Student: The binder here covers a strongly basic surface of its target, the Activator of Hsp90 ATPase N-terminal domain-containing protein from a Marine Group I thaumarchaeote. These are the sequences we start from.
Target: MKPFDSFWNDLLIDLRTPKKITNWTVKKGNTGENFTAQEKNNHTILCTTPKGSEQSIPRKDFELIYENWEGYLSDRIMRKDFLPDTRFSKYTISIIHQFVN
Starting binder: GFMAMLRRYLSPEDIRNLSPAVYRFLYRLYLRIRQLGELSQGQREAVGHVLRAVVRAGREGEEASVLTDDDLEDFIDIIEEQ

Folding the sequences together gives this model.
């Protein structure tokens, strides 16, 4: 996996326009429902659900999960383990999954 | 029951300081957790993490951390995925 700074910069470029993100977790795979992600500023990605909920997810949440990506994929680190630091892991995980390769 | 769940995972101070909105969200969450039936040890740990995350969200006052139906469903997913 490339360094997080490179991943983050490429992600911001890709999300200059709103993109449809498929919900995904390692346990469930693709669930069929989608949300929209768009760069809000250089430090934040705005996620909008079909119900209209908006969540702004900071760079630090992406860095946390990206740096632990292998652990997450192998079930050494689970979504409950991210909760002390972020409650938005579903959005963050789904975005990383879609853009990491 | 509901209060037994709260006492198991939250401090007395956290319980005493619950806003009405957070209290109602926790109760809705409790009803959904009860529908899961008997929980594994991993699921019980996840319940603790989830309850504490809800309390933190209620305190931060980030536009008061509006707890939504999407949040409720995702918290249940986190518990079930254990």
């Amino acid at each position: 996996m490339k360094p997080f700074d490179s991943f983050w910069n490429d992600l911001l470029i890709d999300l200059r326009t709103p993109k449809k993100i498929t919900n995904w977790t390692v346990k469930k795979g693709n669930t069929g429902e989608n949300f929209t992600a768009q760069e809000k500023n250089n430090h934040t990605i705005l996620c909008t659900t079909p119900k209209g909920s908006e969540q702004s997810i900071p760079r630090k949440d992406f860095e946390l999960i990206y740096e632990n990506w292998e652990g997450y994929l192998s079930d050494r680190i689970m979504r409950k383990d991210f909760l002390p630091d972020t409650r938005f892991s579903k959005y963050t995980i789904s975005i990383i999954h879609q853009f990491v390769n | 029951g509901f209060m037994a769940m709260l006492r198991r995972y939250l401090s007395p101070e956290d319980i005493r300081n619950l806003s009405p909105a957070v209290y109602r969200f926790l109760y809705r969450l409790y009803l959904r957790i009860r529908q899961l039936g008997e929980l594994s040890q991993g699921q019980r740990e996840a319940v603790g993490h989830v309850l504490r995350a809800v309390v933190r969200a209620g305190r931060e006052g980030e536009e008061a951390s509006v707890l939504t139906d999407d949040d409720l469903e995702d918290f249940i997913d986190i518990i079930e995925e254990q």
What does that surface offer a binder?

Tutor: Mostly positive charge, with some greasy ground at the target's Leu83 and Pro84. The binder meets it with helices 4 and 6. On helix 4, Glu45 forms a salt bridge with target Lys80, and Arg56 reaches Leu83 and Pro84. On helix 6, Asp71, Asp74 and Asp77 pair with target Arg87, Arg79 and Lys28, while Asp70 hydrogen-bonds to Thr49 and Ser53. Structures and outcomes alike are computed, not measured: each effect on binding is predicted by scoring a modelled interface. Whether any design really binds is unknown.

Student: The first candidate is Arg56Lys + Asp74Asn. Arg56 hydrogen-bonds to the backbone of target Leu83 and rests on Pro84; Asp74 has its salt bridge with Arg79 and touches Lys90. How does it fare?

Tutor: Predicted binding is essentially unchanged, so the starting design stays the running best. Lys56 keeps Pro84 and gains a salt bridge with target Asp85. Asn74 hydrogen-bonds to Arg79 and to the backbone of Arg87, and lies against Phe88. Probably the new polar contacts offset the lost charge pairing at 74.

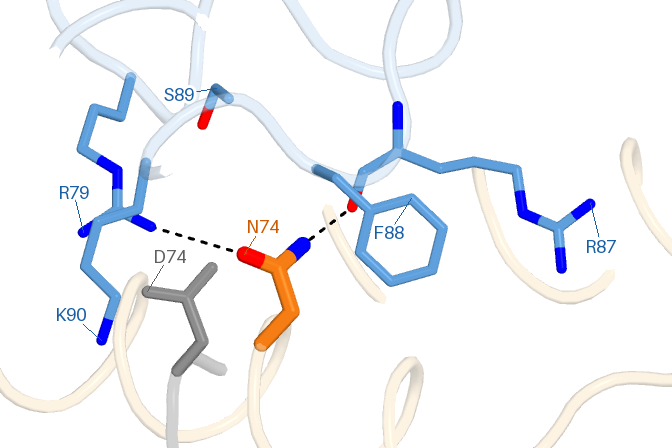
Close-up of Asp74Asn, with the old side chain in gray, the new one in orange and target residues Arg79, Arg87, Phe88, Ser89 and Lys90 in blue. Each close-up shows one of several predicted models, with close polar atoms joined by dashes; the text follows the consensus of the predictions, so the two can differ.

Student: Next is Val50Leu + Leu67Asp. Val50, on helix 4, only grazes target Leu83, and Leu67, in a loop, only grazes Arg87. What happens?

Tutor: This candidate ranks far lower and is dropped. Leu50 does sit more firmly on Leu83, and Arg56 gains a hydrogen bond to the backbone of Pro84. But Asp67 touches nothing lasting on the target, and His49 loses Lys80. Putting a charge where a greasy side chain was may be the costly part, though the contacts don't settle it.

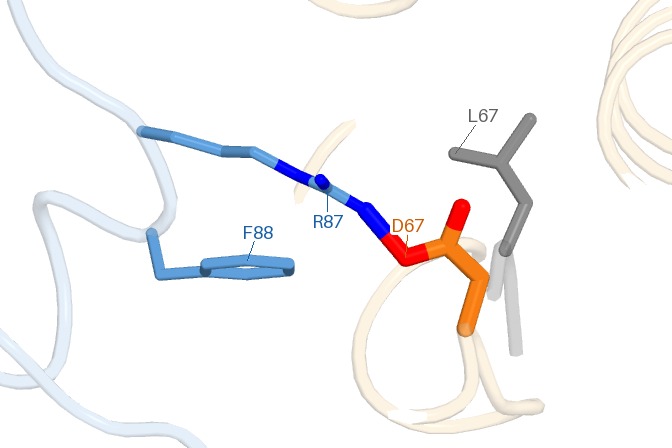
Close-up of Leu67Asp, with target residues Arg87 and Phe88.

Student: Now a single edit, Ala46Ile. Ala46 is on helix 4, against target Lys80. Does it matter?

Tutor: A great deal: it is computed to be strongly unfavorable, and the running best stands. Ile46 still rests on Lys80, but Glu45 loses its salt bridge with that lysine and Asp70 its hydrogen bond to Ser53. The likely reason is size, with the bulkier side chain disturbing its surroundings.

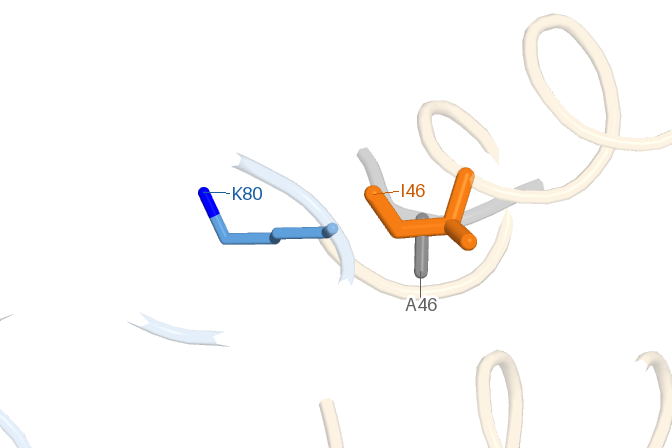
Close-up of Ala46Ile, with target residue Lys80.

Student: Another single edit: Asp70Ile, on helix 6. Asp70 hydrogen-bonds to target Thr49 and Ser53. What does isoleucine do there?

Tutor: Predicted affinity is higher, and this candidate becomes the running best. Ile70 lies against Ser53, Glu54, Gln55, Phe88 and Tyr91 of the target, while Asp74 picks up contacts with Phe88 and the backbone of Ser89. A greasy side chain probably suits the aromatic rings of Phe88 and Tyr91 better than a charged one.

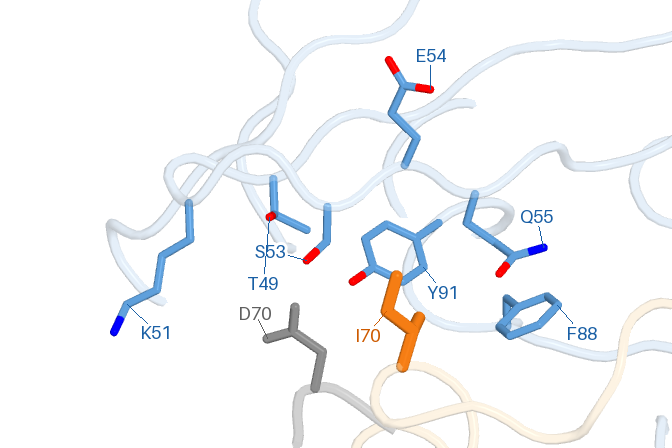
Close-up of Asp70Ile, with target residues Thr49, Lys51, Ser53, Glu54, Gln55, Phe88 and Tyr91.

Student: Then Asp77Glu + Gln82Ile. Asp77, on helix 6, now bridges target Lys28 and Arg79; Gln82, at the chain's end, lightly touches Met78 and Lys80. The outcome?

Tutor: It scores far below the running best, which is kept. Glu77 holds Arg79 and gains Lys90, but gives up Lys28. Ile82 settles on Lys80, and Asp74 loses its hydrogen bond to the backbone of Phe88. Perhaps the longer acid trades away a better-placed charge pair, but the edits came together, so neither can be blamed alone.

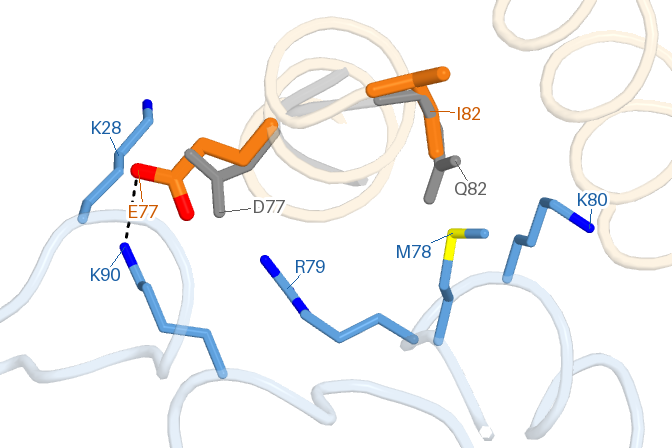
Close-up of Asp77Glu and Gln82Ile, with target residues Lys28, Met78, Arg79, Lys80 and Lys90.

Student: Consider Ala64Gly + Glu80Gly. Ala64, on helix 5, has no lasting contact with the target; Glu80, on helix 6, lies at the fringe of target Lys28.

Tutor: Predicted binding is reduced, and the edits are not carried forward. Neither glycine makes a lasting contact. A likely reason is that glycine makes helices more flexible, and at 80 it also removes a negative charge near a lysine.

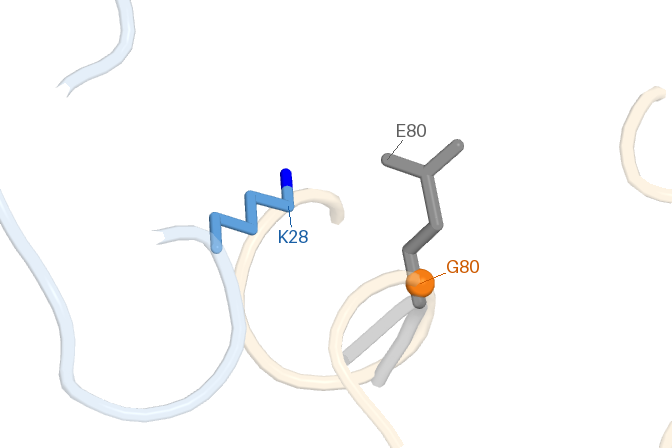
Close-up of Glu80Gly, with target residue Lys28.

Student: What about Phe75Gln + Glu81Gln, both on helix 6? Phe75 sits on target Leu83. Glu81 hydrogen-bonds to Thr25, bridges Arg79 and lies along Lys27 and Lys28.

Tutor: It is computed to be highly unfavorable, so the running best is unchanged. The model doesn't place either glutamine reliably, so their new contacts can't be read. The loss of a greasy ring at Leu83 and of a negative charge among basic residues would both fit the result.

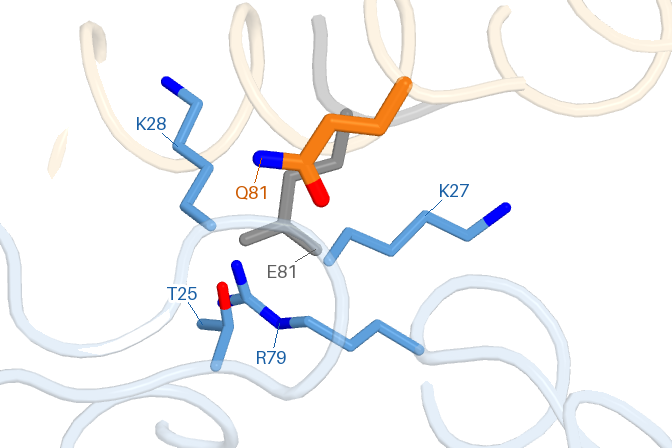
Close-up of Glu81Gln, with target residues Thr25, Lys27, Lys28 and Arg79.

Student: Now Glu60Asp + Asp74Glu. Glu60, on helix 4, doesn't engage the target. Asp74 bridges Arg79, touches Phe88 and hydrogen-bonds to the backbone of Phe88, Ser89 and Lys90.

Tutor: The pair ranks higher and becomes the running best. Asp60 is still off the target. Glu74 keeps Arg79, Phe88 and the backbone of Ser89 and Lys90, and adds contact with the side chains of Lys90 and Tyr91. The longer acid plausibly reaches more of this basic stretch, though the edits weren't tested apart.

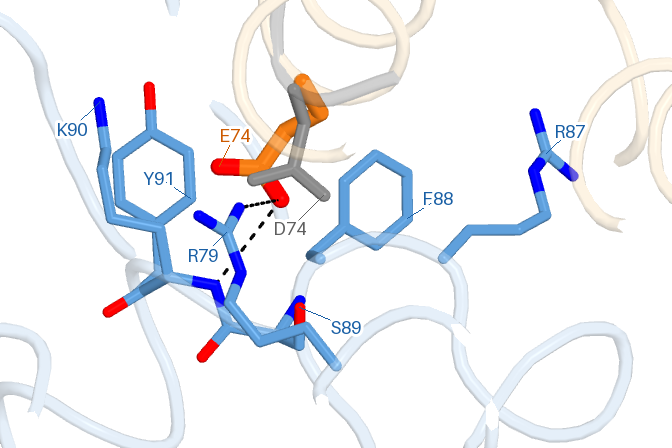
Close-up of Asp74Glu, with target residues Arg79, Arg87, Phe88, Ser89, Lys90 and Tyr91.

Student: Next, Glu80Phe + Gln82Asp. Glu80 lightly meets target Lys28, and Gln82 lightly meets Met78 and Lys80. Does this change anything?

Tutor: Yes, it scores below the running best and is set aside. Phe80 still only brushes Lys28. Asp82 forms salt bridges with Lys27 and Lys80, and Glu45 regains its own with Lys80. Those gains don't explain a poorer result; phenylalanine's lack of a negative charge beside Lys28 might.

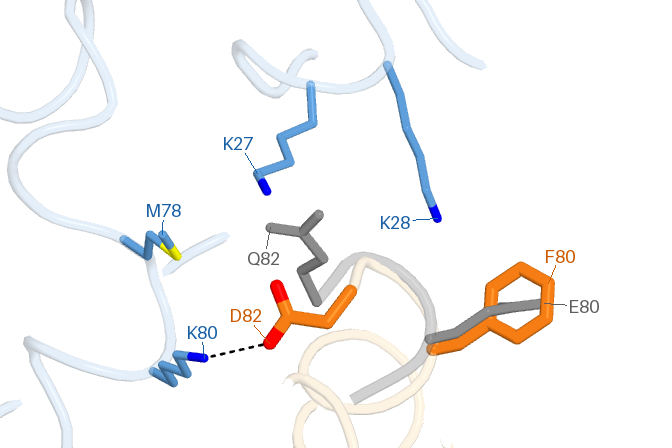
Close-up of Glu80Phe and Gln82Asp, with target residues Lys27, Lys28, Met78 and Lys80.

Student: And Gly42Asp + Asp71Gln? Gly42, on helix 4, has no lasting contact; Asp71, on helix 6, bridges target Arg87 and touches Phe88.

Tutor: Predicted binding is improved, and both edits are carried forward in the new running best. Gln71 hydrogen-bonds to both the side chain and the backbone of Arg87 and still lies on Phe88. Asp42 comes near Lys80, and Glu62 now bridges Arg87. Ile70 lets go of Ser53 and Phe88. Glutamine's polar group seems to suit Arg87 even without a charge, but the credit can't be divided between the edits.

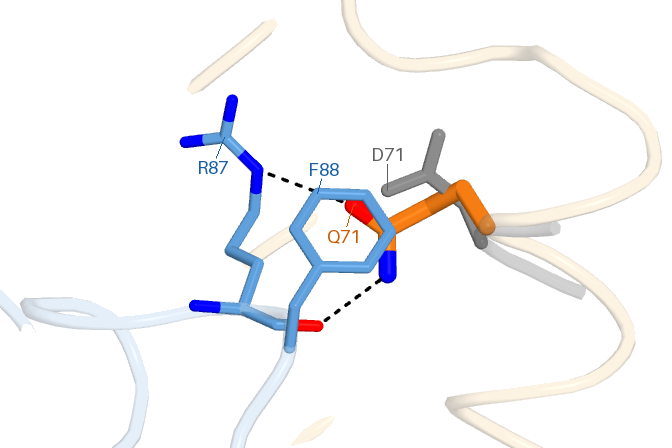
Close-up of Asp71Gln, with target residues Arg87 and Phe88.

Student: Try Glu74Asp + Asp77Glu. Glu74 bridges target Arg79, lies on Phe88 and Lys90 and hydrogen-bonds to Ser89 and the backbone of Lys90. Asp77 bridges Lys28 and Arg79.

Tutor: Predicted affinity is much lower, and the running best stays. Asp74 keeps Arg79, Phe88 and the backbone of Ser89 but loses Lys90. Glu77 pairs with Lys90 instead of Lys28 and Arg79, and Gln71 loses its hydrogen bonds to Arg87. The acid lengths appear poorly matched to their partners when swapped.

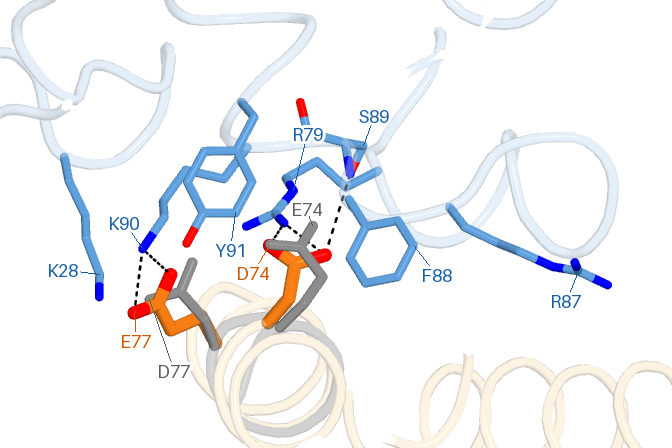
Close-up of Glu74Asp and Asp77Glu, with target residues Lys28, Arg79, Arg87, Phe88, Ser89, Lys90 and Tyr91.

Student: Asp42Asn + Ala53Arg, both on helix 4: Asp42 is just within reach of target Lys80, and Ala53 sits on Pro84. What follows?

Tutor: This candidate ranks far lower and goes no further. Asn42 rests on Met78 and Lys80, but Arg53 lands near target Arg87, like charge facing like. His49 loses the backbone of Lys80, and Glu62 its bridge to Arg87. Repulsion at 53 is a reasonable inference, though not an isolated one.

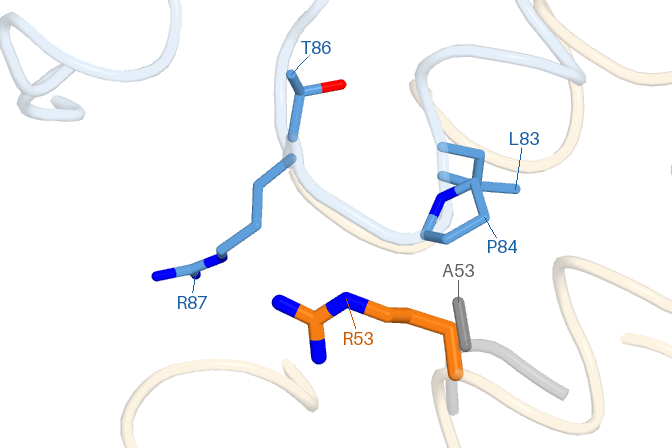
Close-up of Ala53Arg, with target residues Leu83, Pro84, Thr86 and Arg87.

Student: Arg56Trp + Glu74Thr, then. Arg56 now rests on target Pro84 and bridges Asp85; Glu74 has the contacts we listed before.

Tutor: It is computed to be very unfavorable, leaving the running best in place. Trp56 finds no lasting contact, and Thr74 only skims Arg79, Arg87, Phe88 and Tyr91. Ser65 and Phe75 pick up Arg87. The simplest inference is that losing charged partners for Asp85 and Arg79 outweighs those gains.

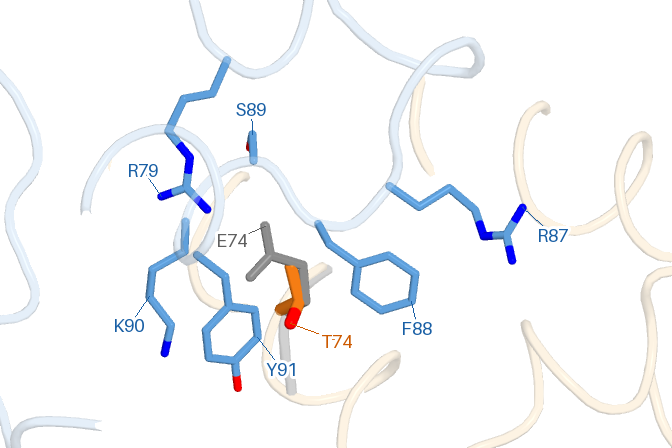
Close-up of Glu74Thr, with target residues Arg79, Arg87, Phe88, Ser89, Lys90 and Tyr91.

Student: How about Glu74Asp + Asp77Gln, where Glu74 again holds Arg79 and Lys90, and Asp77 bridges Lys28 and Arg79?

Tutor: It falls far below the running best, which is retained. Asp74 keeps Arg79, Phe88 and the backbone of Ser89 and Lys90, but not the side-chain contact with Lys90. Gln77 only lightly meets Arg79 and Lys90. An uncharged residue can't form salt bridges with Lys28 and Arg79, which probably hurts.

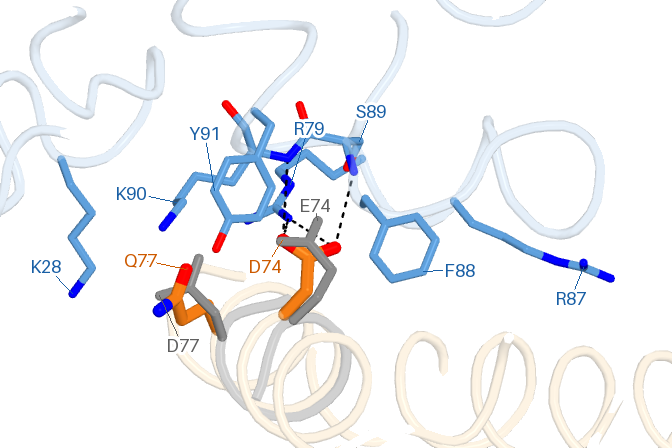
Close-up of Glu74Asp and Asp77Gln, with target residues Lys28, Arg79, Arg87, Phe88, Ser89, Lys90 and Tyr91.

Student: His49Ala + Glu74Asp pairs that shorter acid with an edit on helix 4. His49 hydrogen-bonds to the backbone of target Lys80 and touches Lys80 and Leu83.

Tutor: Predicted binding is reduced, and neither edit is kept. Ala49 still meets Leu83 but not Lys80. Asp74 again lacks the side-chain contact with Lys90, while Ile70 regains Thr49, Ser53 and Glu54. Alanine is small and has no polar group to replace histidine's hydrogen bond, a likely part of the loss.

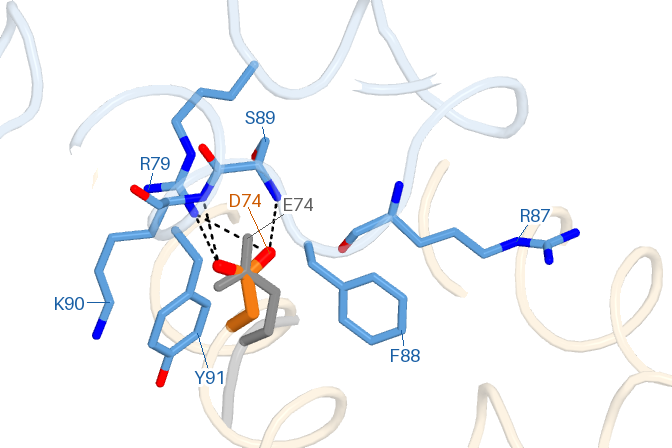
Close-up of Glu74Asp, with target residues Arg79, Arg87, Phe88, Ser89, Lys90 and Tyr91.

Student: And Ala46Val + Val66Tyr? Ala46 rests on target Lys80; Val66, on helix 5, rests on Arg87.

Tutor: The candidate scores far below the running best and is not adopted. Val46 and Tyr66 touch the same target residues as before, yet Glu45 loses Lys80, and His49 loses Leu83 and the backbone of Lys80. Added bulk may disturb the neighbors, but which edit does so isn't shown.

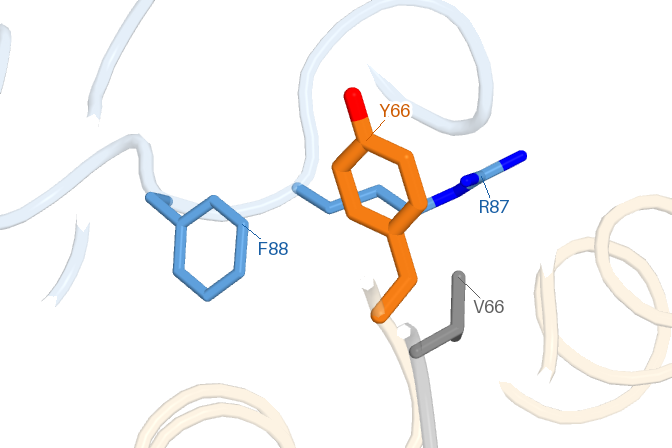
Close-up of Val66Tyr, with target residues Arg87 and Phe88.

Student: So which design is the overall best?

Tutor: The one carrying Gly42Asp, Glu60Asp, Asp70Ile, Asp71Gln and Asp74Glu. It ranks far above the start, and its modelled interface is confident.
Final binder: GFMAMLRRYLSPEDIRNLSPAVYRFLYRLYLRIRQLGELSQDQREAVGHVLRAVVRAGRDGEEASVLTDIQLEEFIDIIEEQ

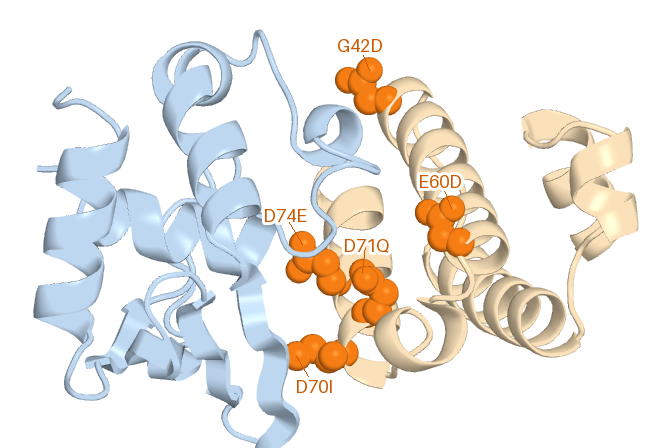
The whole final complex, with the target in pale blue, the binder in pale orange and the side chains that differ from the start as orange spheres.

Student: What does this target want from a binder?

Tutor: The predictions favor acids on helix 6 facing the basic surface: glutamate at 74 for Arg79 and Lys90, aspartate at 77 for Lys28 and Arg79, and glutamates at 80 and 81 near the lysines. Length seems to matter as well as charge, since glutamate at 77 lost Lys28 each time, though always alongside another edit. An acid isn't needed everywhere: isoleucine at 70 is favored on its own evidence, and glutamine at 71 arrived in a favorable pair.

On helix 4, the predictions favor a small residue at 46, where isoleucine alone was strongly unfavorable and valine fared badly in company. Alanine at 53, histidine at 49 and a basic residue at 56, near Asp85, also look worth keeping, as does phenylalanine at 75 on helix 6, though their replacements were tested only in pairs. Avoid positive charge near Arg87, bulk at 46 and the loss of acids beside the lysines. And don't simply add salt bridges: aspartate at 82 formed new ones in a candidate that still ranked lower.